Changing a nanobody against the ribonuclease P protein component

The target was the protein component of bacterial ribonuclease P: MDFGLVSEPEEAAPSSSAAGVRAGSASPRSGRQYLPLRGRESFADVFGTGVWRRQGGVTVVCGPGRDEVPAVGIVASRKKVGGAVQRNRARRRIRAALDCLRLQKGSYIVIASRQVLDAPFEVLVRWLEVTVKEESTRE

The starting nanobody, numbered sequentially like the target: QVQLQESGGGLVQAGGSLRLSCKASGITVSTYNMTWYRQAPGKERELVALIVIDIGTTTVDSVKGRFTISRDNVQNTVYLEMNNLKPEDTAVYYCNARRPFRYVNYWGQGTQVTVSS

Folding the sequences together gives this model.
């Protein structure tokens, strides 16, 4: 059995000239701060070697990145989240919340739970912020 | 004491099959992410297949469709079923047990797989 449920993020992955990144501004609409994590091998590497963090309704697995631009995969399984409508909602909410953050270089897998569906948006942003941050000092 | 003991390796002709076993003691395999790695001479150790707790299993593209990882919780054993073996699959295969959310990492001693053409 494999991770067929995580095979493709819904998001298009345009690498159309990211030349539009200007100083201090929000990304252009076509340019998110991260790329989709693609391929079974990339997911396997992150799951196998990454650092696992959990806060509230999200678990994030953080691995080393290949590029300066972070890469993100979102896992929303039937068992943890529900049917297709719920899984799509969870993915959209997570993407929107990630757009509020500045991700460091790395590869990330965000594993959703049912709690992602109805948590207040600012709470979801906080859960992701805590789980994607790299610990650089003592706790 | 935690021990992971691999077995089932050996010499096999190209196109053949082998089943590797990783018998664990001192831990319960169902509470660990279990991974098979391999290392060919002169190469870095590489991930081959894994079981991720509560999510599922996957294999790397080079062995997709040929290798299957599985677990028997009663026997506390993880398997790697290898079919349609190729000479490039020749390596020492290692079992790894890793606990999510903690830095806990156990390795077996490895079992040699040699595929002749």
């Amino acid at each position: 059995m494999d991770f067929g449920l995580v095979s493709e993020p819904e998001e298009a992955a345009p690498s159309s000239s990211a030349a539009g990144v200007r100083a201090g501004s929000a990304s252009p609409r076509s340019g998110r701060q991260y790329l989709p994590l693609r391929g079974r091998e990339s997911f396997a590497d992150v799951f196998g070697t990454g650092v696992w963090r959990r806060q509230g309704g999200v678990t994030v697995v953080c691995g080393p990145g290949r590029d300066e631009v972070p890469a993100v995969g979102i896992v929303a399984s039937r068992k943890k989240v529900g049917g297709a409508v719920q899984r799509n909602r969870a993915r959209r909410r997570i993407r929107a919340a990630l757009d509020c953050l500045r991700l460091q270089k790395g590869s990330y897998i965000v594993i959703a739970s049912r709690q992602v569906l109805d948590a207040p948006f600012e709470v979801l942003v906080r859960w992701l912020e805590v789980t994607v941050k790299e610990e650089s000092t003592r706790e | 004491q935690v021990q992971l003991q691999e077995s089932g390796g050996g010499l096999v002709q190209a196109g053949g099959s082998l089943r590797l076993s990783c018998k664990a003691s001192g831990i319960t395999v169902s509470t660990y992410n279990m991974t098979w790695y391999r290392q060919a001479p002169g190469k870095e150790r590489e991930l081959v297949a894994l079981i991720v707790i509560d999510i599922g299993t996957t294999t790397v593209d080079s062995v997709k469709g040929r290798f299957t990882i599985s677990r028997d919780n009663v026997q506390n054993t993880v398997y790697l079923e290898m079919n349609n073996l190729k000479p490039e699959d020749t390596a020492v295969y290692y079992c790894n047990a890793r606990r999510p959310f903690r830095y806990v990492n156990y390795w077996g001693q490895g079992t040699q797989v040699t595929v002749s053409s």

All structures, and all verdicts on whether a change helped, hurt or preserved binding, were computed rather than measured.

The first candidate had aspartate in place of Thr31, a residue in the binder's CDR1 loop with no steady hold on the target. Predicted binding was essentially unchanged. The aspartate found no partner either, so its charge probably mattered little here. The starting design remained the incumbent, the best so far.

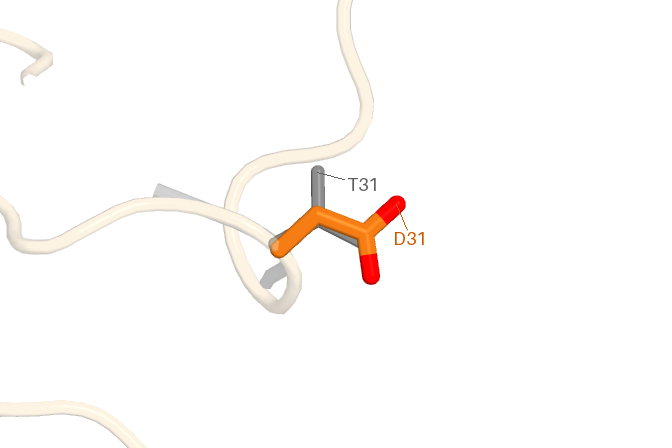
Aspartate in place of Thr31, with the old side chain gray and the new one orange; target residues, blue in close-ups, are too distant to appear. In every panel, a dashed line is a polar contact in that particular model; the description keeps to bonds found in a majority of the models.

Next came two CDR2 changes, isoleucine in place of Thr58 and tryptophan in place of Thr59. Thr58 had rested against the target's Phe3 and Ala44, while Thr59 only grazed its Arg40. The pair was predicted to be beneficial and became the incumbent. Ile58 lay against Ala44 and Phe47 on a target helix, Trp59 still only brushed Arg40, and the binder's Val52 lost touch with target Phe3. Isoleucine is branched like threonine but wholly nonpolar, which plausibly suited that hydrophobic patch, although neither change was tested alone.

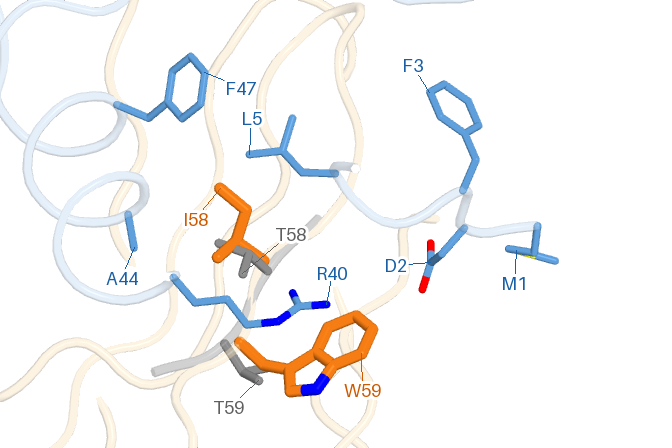
Isoleucine in place of Thr58 and tryptophan in place of Thr59, with target residues including Phe3, Arg40, Ala44 and Phe47.

In CDR3, arginine was tried in place of Pro100, which had leaned on Trp52 in a target strand. The calculation favored this candidate, and it became the incumbent. Arg100 kept the contact with Trp52, and the binder's Ile55 picked up packing against target Phe47. A long, flexible side chain may settle against the indole ring more easily, or removing proline may have freed the loop's backbone.

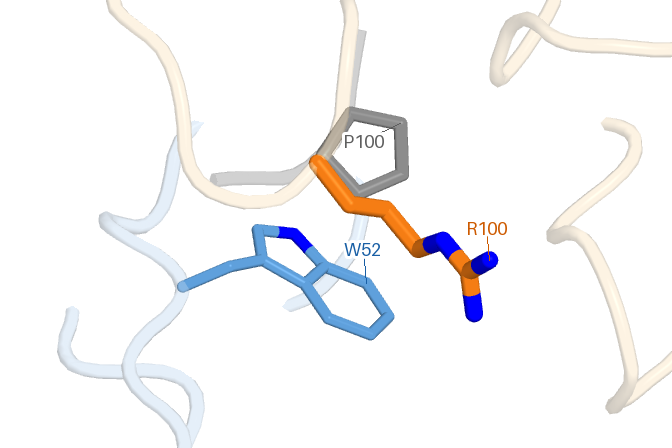
Arginine in place of Pro100, beside target Trp52.

Another candidate combined tryptophan in place of Leu50 with serine in place of Phe101. Leu50, in CDR2, had touched the target's Ala44 and Phe47; Phe101, in CDR3, had lain across the target's strand residues Trp52, Arg53, Arg54 and Thr59. This was expected to be a far weaker binder and was dropped. It could not be placed reliably on the target. Tryptophan may have crowded the helix, serine may have left the strands uncovered, or both.

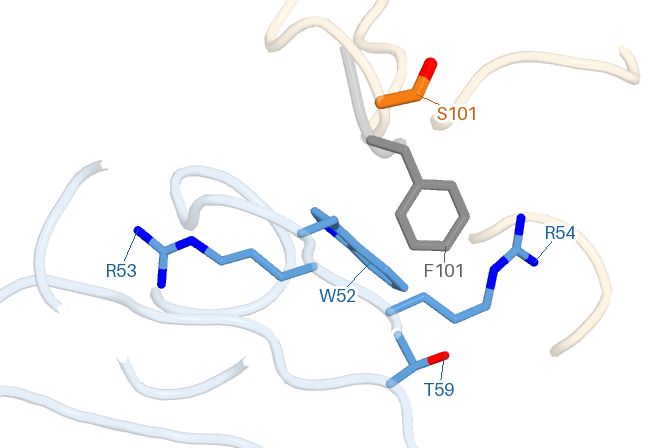
Serine in place of Phe101, laid onto the incumbent's pose, with target Trp52, Arg53, Arg54 and Thr59.

Threonine then returned in place of the binder's Trp59, together with aspartate in place of Tyr103 in CDR3. The tryptophan had only skimmed target Arg40, and the tyrosine had no lasting contact. Predicted binding improved, making this the incumbent, with Ile58, Arg100 and Asp103 carried forward. The binder settled in a different position, where its Thr59 formed a backbone hydrogen bond to Arg40 and its framework Lys64 leaned on the same residue. Asp103 made no steady contact. The repositioning may explain the gain, but which change caused it was unclear.

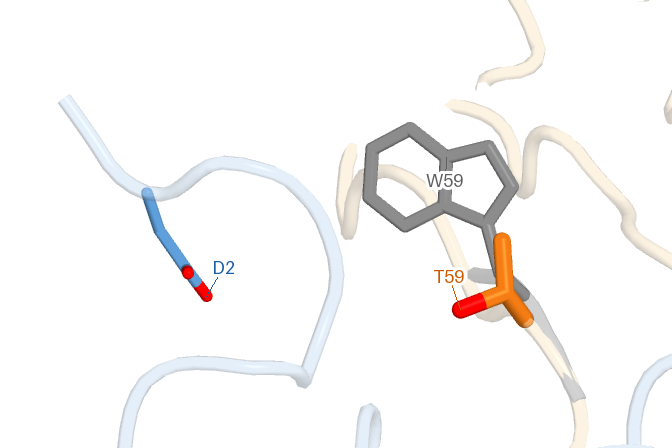
Threonine in place of Trp59, with target Asp2.

Isoleucine was tried in place of Val104, a CDR3 residue that stood clear of the target. The change was predicted to be neutral, so the incumbent stayed. Ile104 was likewise out of contact, as might be expected of so modest a substitution. Elsewhere the binder's Ile58 gained contact with target Phe3, to no evident benefit.

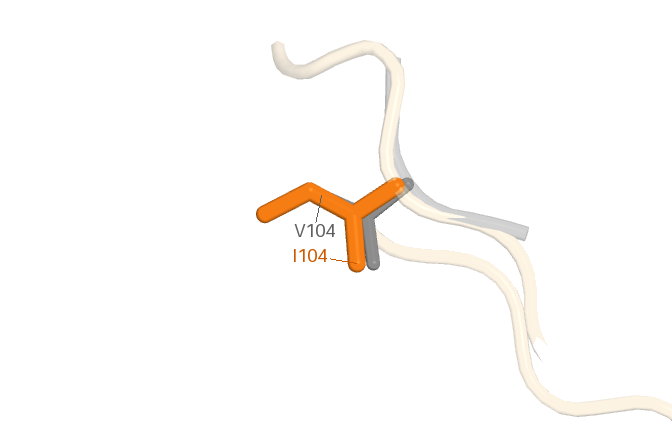
Isoleucine in place of Val104, with no target residue near enough to draw.

The following candidate carried phenylalanine in place of Ile58 and glutamate in place of Phe101. Ile58 by now nestled among the target's Leu5, Arg40, Ala44 and Phe47, while Phe101 covered the strand patch around target Trp52. The calculation strongly disfavored the pair, and it was discarded. The binder moved, Phe58 touched only Phe47, and Glu101 held nothing, despite the arginines in that patch. Those target arginines had probably offered a surface for a ring more than a site for an opposite charge. The blame could not be divided between the changes.

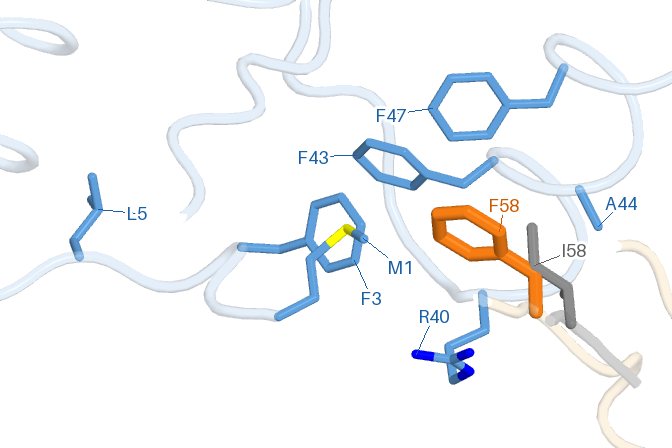
Phenylalanine in place of Ile58, with target residues including Leu5, Arg40, Ala44 and Phe47.

Within CDR2, threonine in place of Gly56 was paired with isoleucine in place of Thr59. The glycine had no regular partner, and Thr59 made the backbone hydrogen bond to target Arg40. Predicted binding stayed about level, and the incumbent was kept. Thr56 reached target Phe3, and the binder's Ile55 and Ile58 added contacts with target Trp52 and Phe43, respectively, yet the extra packing brought no clear gain. Ile59 preserved the hydrogen bond, which evidently did not need threonine's hydroxyl.

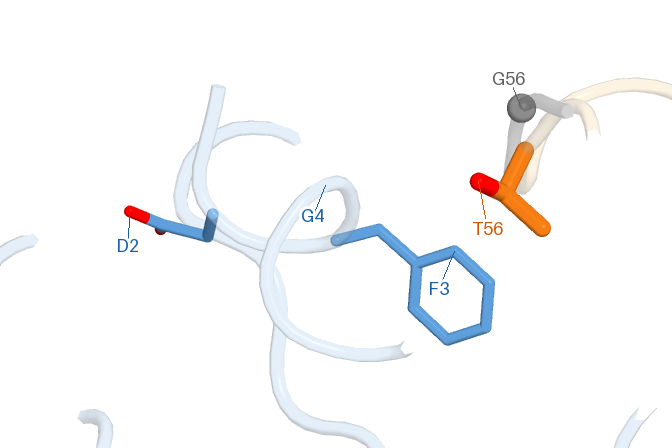
Threonine in place of Gly56, with target Asp2, Phe3 and Gly4.

Methionine in place of Leu50 came next, with asparagine in place of the binder's Thr59. The old residues had supplied, respectively, packing against target Ala44 and Phe47 and the backbone bond to target Arg40. These changes were predicted to be neutral and were not adopted. Both new residues reproduced the old contacts. Methionine is nonpolar, flexible and close to leucine in size, so it probably filled the same space, and position 59 again seemed to work through its backbone.

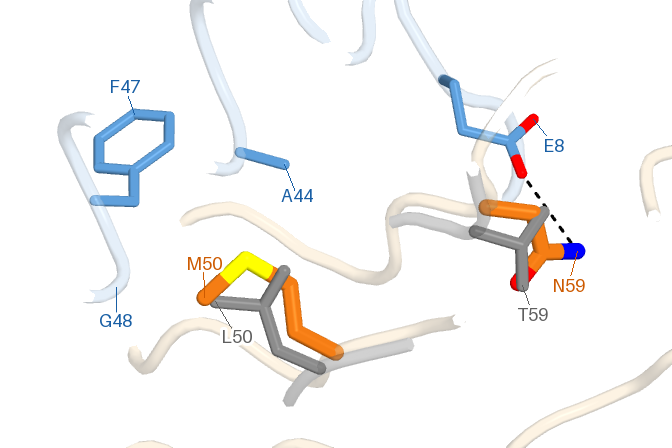
Methionine in place of Leu50 and asparagine in place of Thr59, with target Glu8, Ala44, Phe47 and Gly48.

Tyrosine was then put in place of Leu50 on its own, at that same contact with target Ala44 and Phe47. Predicted binding was sharply reduced, and leucine stayed. Tyr50 touched Phe47 and Gly48 and even hydrogen-bonded to the Phe47 backbone, but it no longer met Ala44. The binder's Arg98 also lost its hydrogen bond to the backbone of target Thr49. A rigid ring was probably too large to sit snugly against the helix, and the new bond did not repay the disturbance.

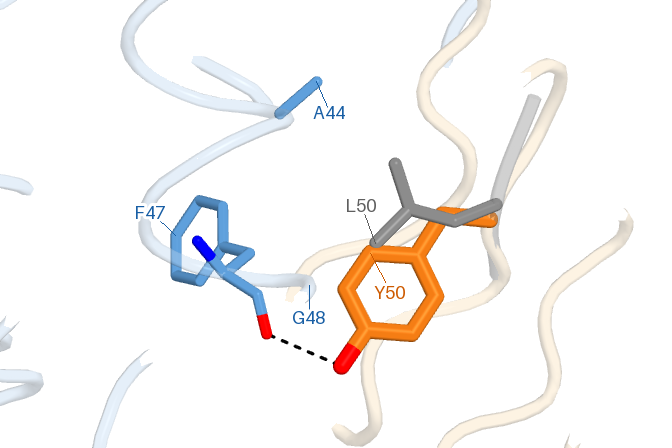
Tyrosine in place of Leu50, with target Ala44, Phe47 and Gly48.

A CDR3 candidate had glutamine in place of Arg98 and glycine in place of Phe101. Arg98 had pressed against target Thr49 and hydrogen-bonded to the backbone of Gly48, Thr49 and Gly50, where the helix ends. Phe101 had covered the neighboring strands. The combination was predicted to be severely deleterious and was set aside. No trustworthy arrangement of the complex emerged. Glutamine lacks arginine's reach and charge, both useful near the exposed carbonyls at a helix end, and glycine has no side chain to pack. Either loss might have sufficed.

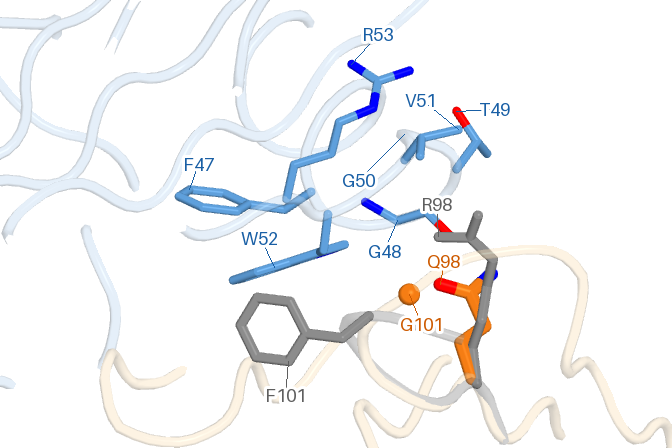
Glutamine in place of Arg98 and glycine in place of Phe101, laid onto the incumbent's pose, with target Phe47 through Arg53.

Threonine in place of Asn33 was combined with lysine in place of Ile58. Asn33, in CDR1, had lightly brushed target Phe47 and Trp52, whereas Ile58 sat among target Leu5, Arg40, Ala44 and Phe47. A much weaker binder was expected, so the incumbent stood. In the displaced complex, Thr33 had no stable contact, Lys58 retained only Phe47, and the binder's framework Asp61 lost its salt bridge with target Arg40. A positive charge in a largely nonpolar site near an arginine was a plausible cause, though the CDR1 change may have contributed.

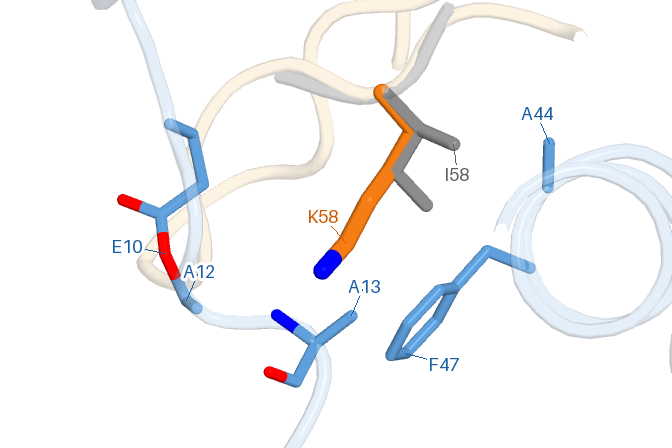
Lysine in place of Ile58, with the incumbent laid onto the new pose and target residues including Ala44 and Phe47.

Arginine in place of Leu50 was tried with lysine in place of Arg100. The leucine had met target Ala44 and Phe47, and the arginine had met target Trp52. This candidate was heavily disfavored by the calculation and went no further. Its position on the target could not be modelled with confidence. Burying a long, charged side chain at position 50 seemed likelier to do harm than exchanging positive residues at 100, but the two effects were not separated.

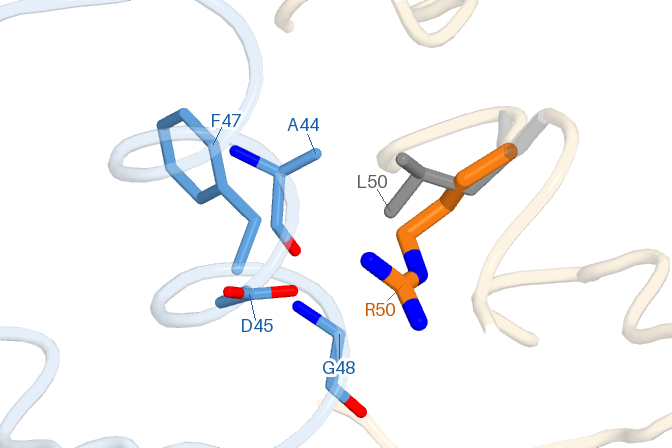
Arginine in place of Leu50, laid onto the incumbent's pose, with target Ala44, Asp45, Phe47 and Gly48.

Alanine in place of Arg99 and glutamine in place of Asn105 altered two CDR3 residues that had no persistent target contact. Predicted binding was about the same, leaving the incumbent in place. Neither new residue engaged the target. The binder's Ile58 gained contact with target Phe43, while its Arg98 lost the bond to target Gly50. Although it lay between two interface residues, Arg99 appeared dispensable, presumably because its side chain pointed elsewhere.

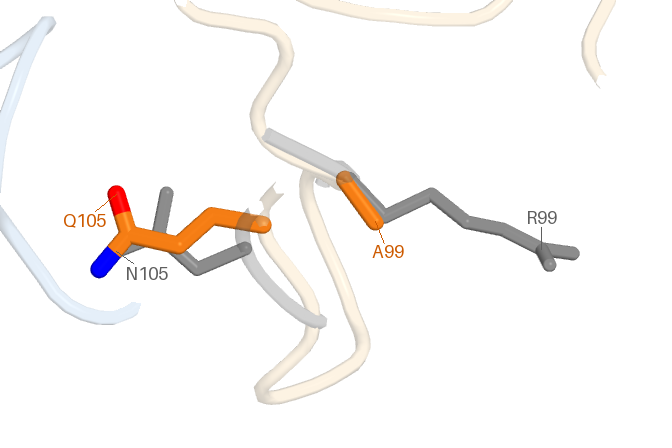
Alanine in place of Arg99 and glutamine in place of Asn105, with no target residue close enough to show.

Back in CDR2, a candidate had phenylalanine in place of Val52 and serine in place of Gly56. The valine had fitted against the target's Phe47 and Trp52, and the glycine had no consistent contact. Predicted binding fell steeply, and the candidate was rejected. The calculation found no dependable binding geometry. Since position 56 had earlier accepted threonine, suspicion fell mainly on the phenylalanine, which may not have had room beside the target's aromatic rings.

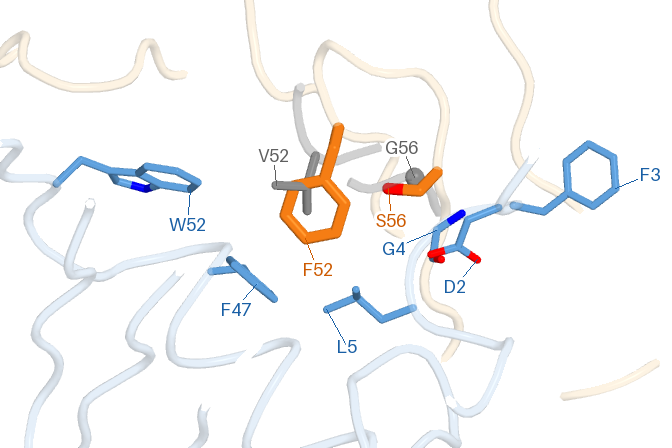
Phenylalanine in place of Val52 and serine in place of Gly56, laid onto the incumbent's pose, with target residues including Phe3, Phe47 and Trp52.

Tryptophan was tested alone in place of Arg100, the CDR3 residue lying against target Trp52. The change was predicted to be strongly deleterious and was not kept. Trp100 still touched Trp52, but the binder's adjacent Phe101 lost its contacts with the target's Trp52, Arg53 and Thr59. The bulky ring apparently kept its own contact at its neighbor's expense, further evidence that the packing of Phe101 mattered.

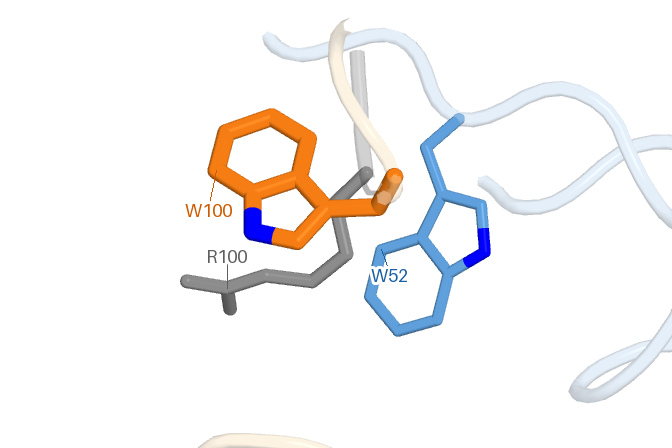
Tryptophan in place of Arg100, beside target Trp52.

Glutamine was also tried in place of Arg100, facing the same target Trp52. Predicted binding was effectively unchanged, and the incumbent remained. Gln100 preserved the contact. This suggested that arginine's advantage over proline owed more to a slender, flexible residue than to positive charge.

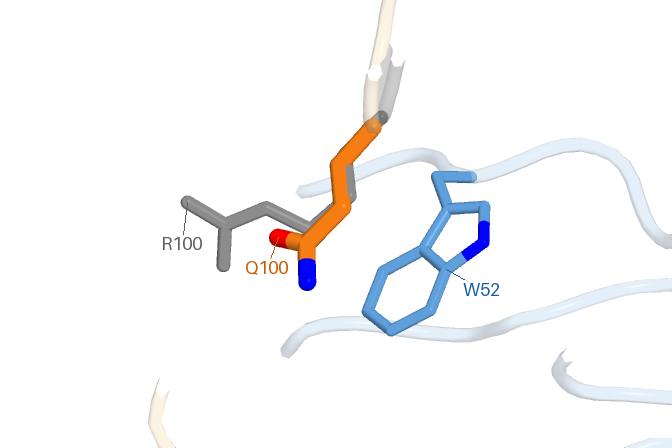
Glutamine in place of Arg100, beside target Trp52.

The best design overall had isoleucine in place of Thr58, arginine in place of Pro100 and aspartate in place of Tyr103. Its interface was modelled with confidence, and it was expected to be a far stronger binder than the starting nanobody.

Its sequence was: QVQLQESGGGLVQAGGSLRLSCKASGITVSTYNMTWYRQAPGKERELVALIVIDIGTITVDSVKGRFTISRDNVQNTVYLEMNNLKPEDTAVYYCNARRRFRDVNYWGQGTQVTVSS

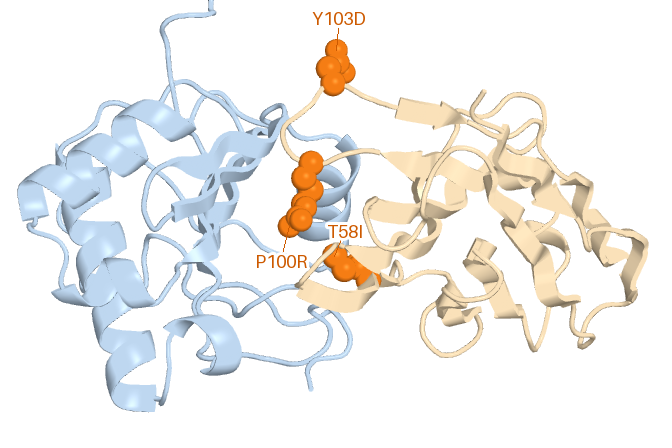
The whole final complex, with the target pale blue, the binder pale orange and the side chains that differ from the start as orange spheres.

On this target, the predictions favored moderately sized nonpolar side chains over the patch around Ala44 and Phe47. The binder supplied them with leucine or methionine at 50, valine at 52 and isoleucine at 58, supported by Leu47 and Ile55, which were never varied. Against the target's strands, the favored arrangement was Phe101 beside a flexible arginine or glutamine at 100. Polar contacts completed the modelled interface: the binder's Arg98 reached the backbone at the end of the target helix, while its Asp61 side chain and the backbone of its position 59 held target Arg40. Threonine, isoleucine and asparagine all served at 59, and the changes tried at binder positions 31, 99, 104 and 105 made little predicted difference.

The clearest things to avoid were tyrosine at binder position 50 and tryptophan at 100, each predicted to be very costly on its own. Evidence from paired changes also argued, less directly, against aromatic bulk at 52 and 58, positive charge at 50 and 58, and giving up Arg98 or the ring of Phe101.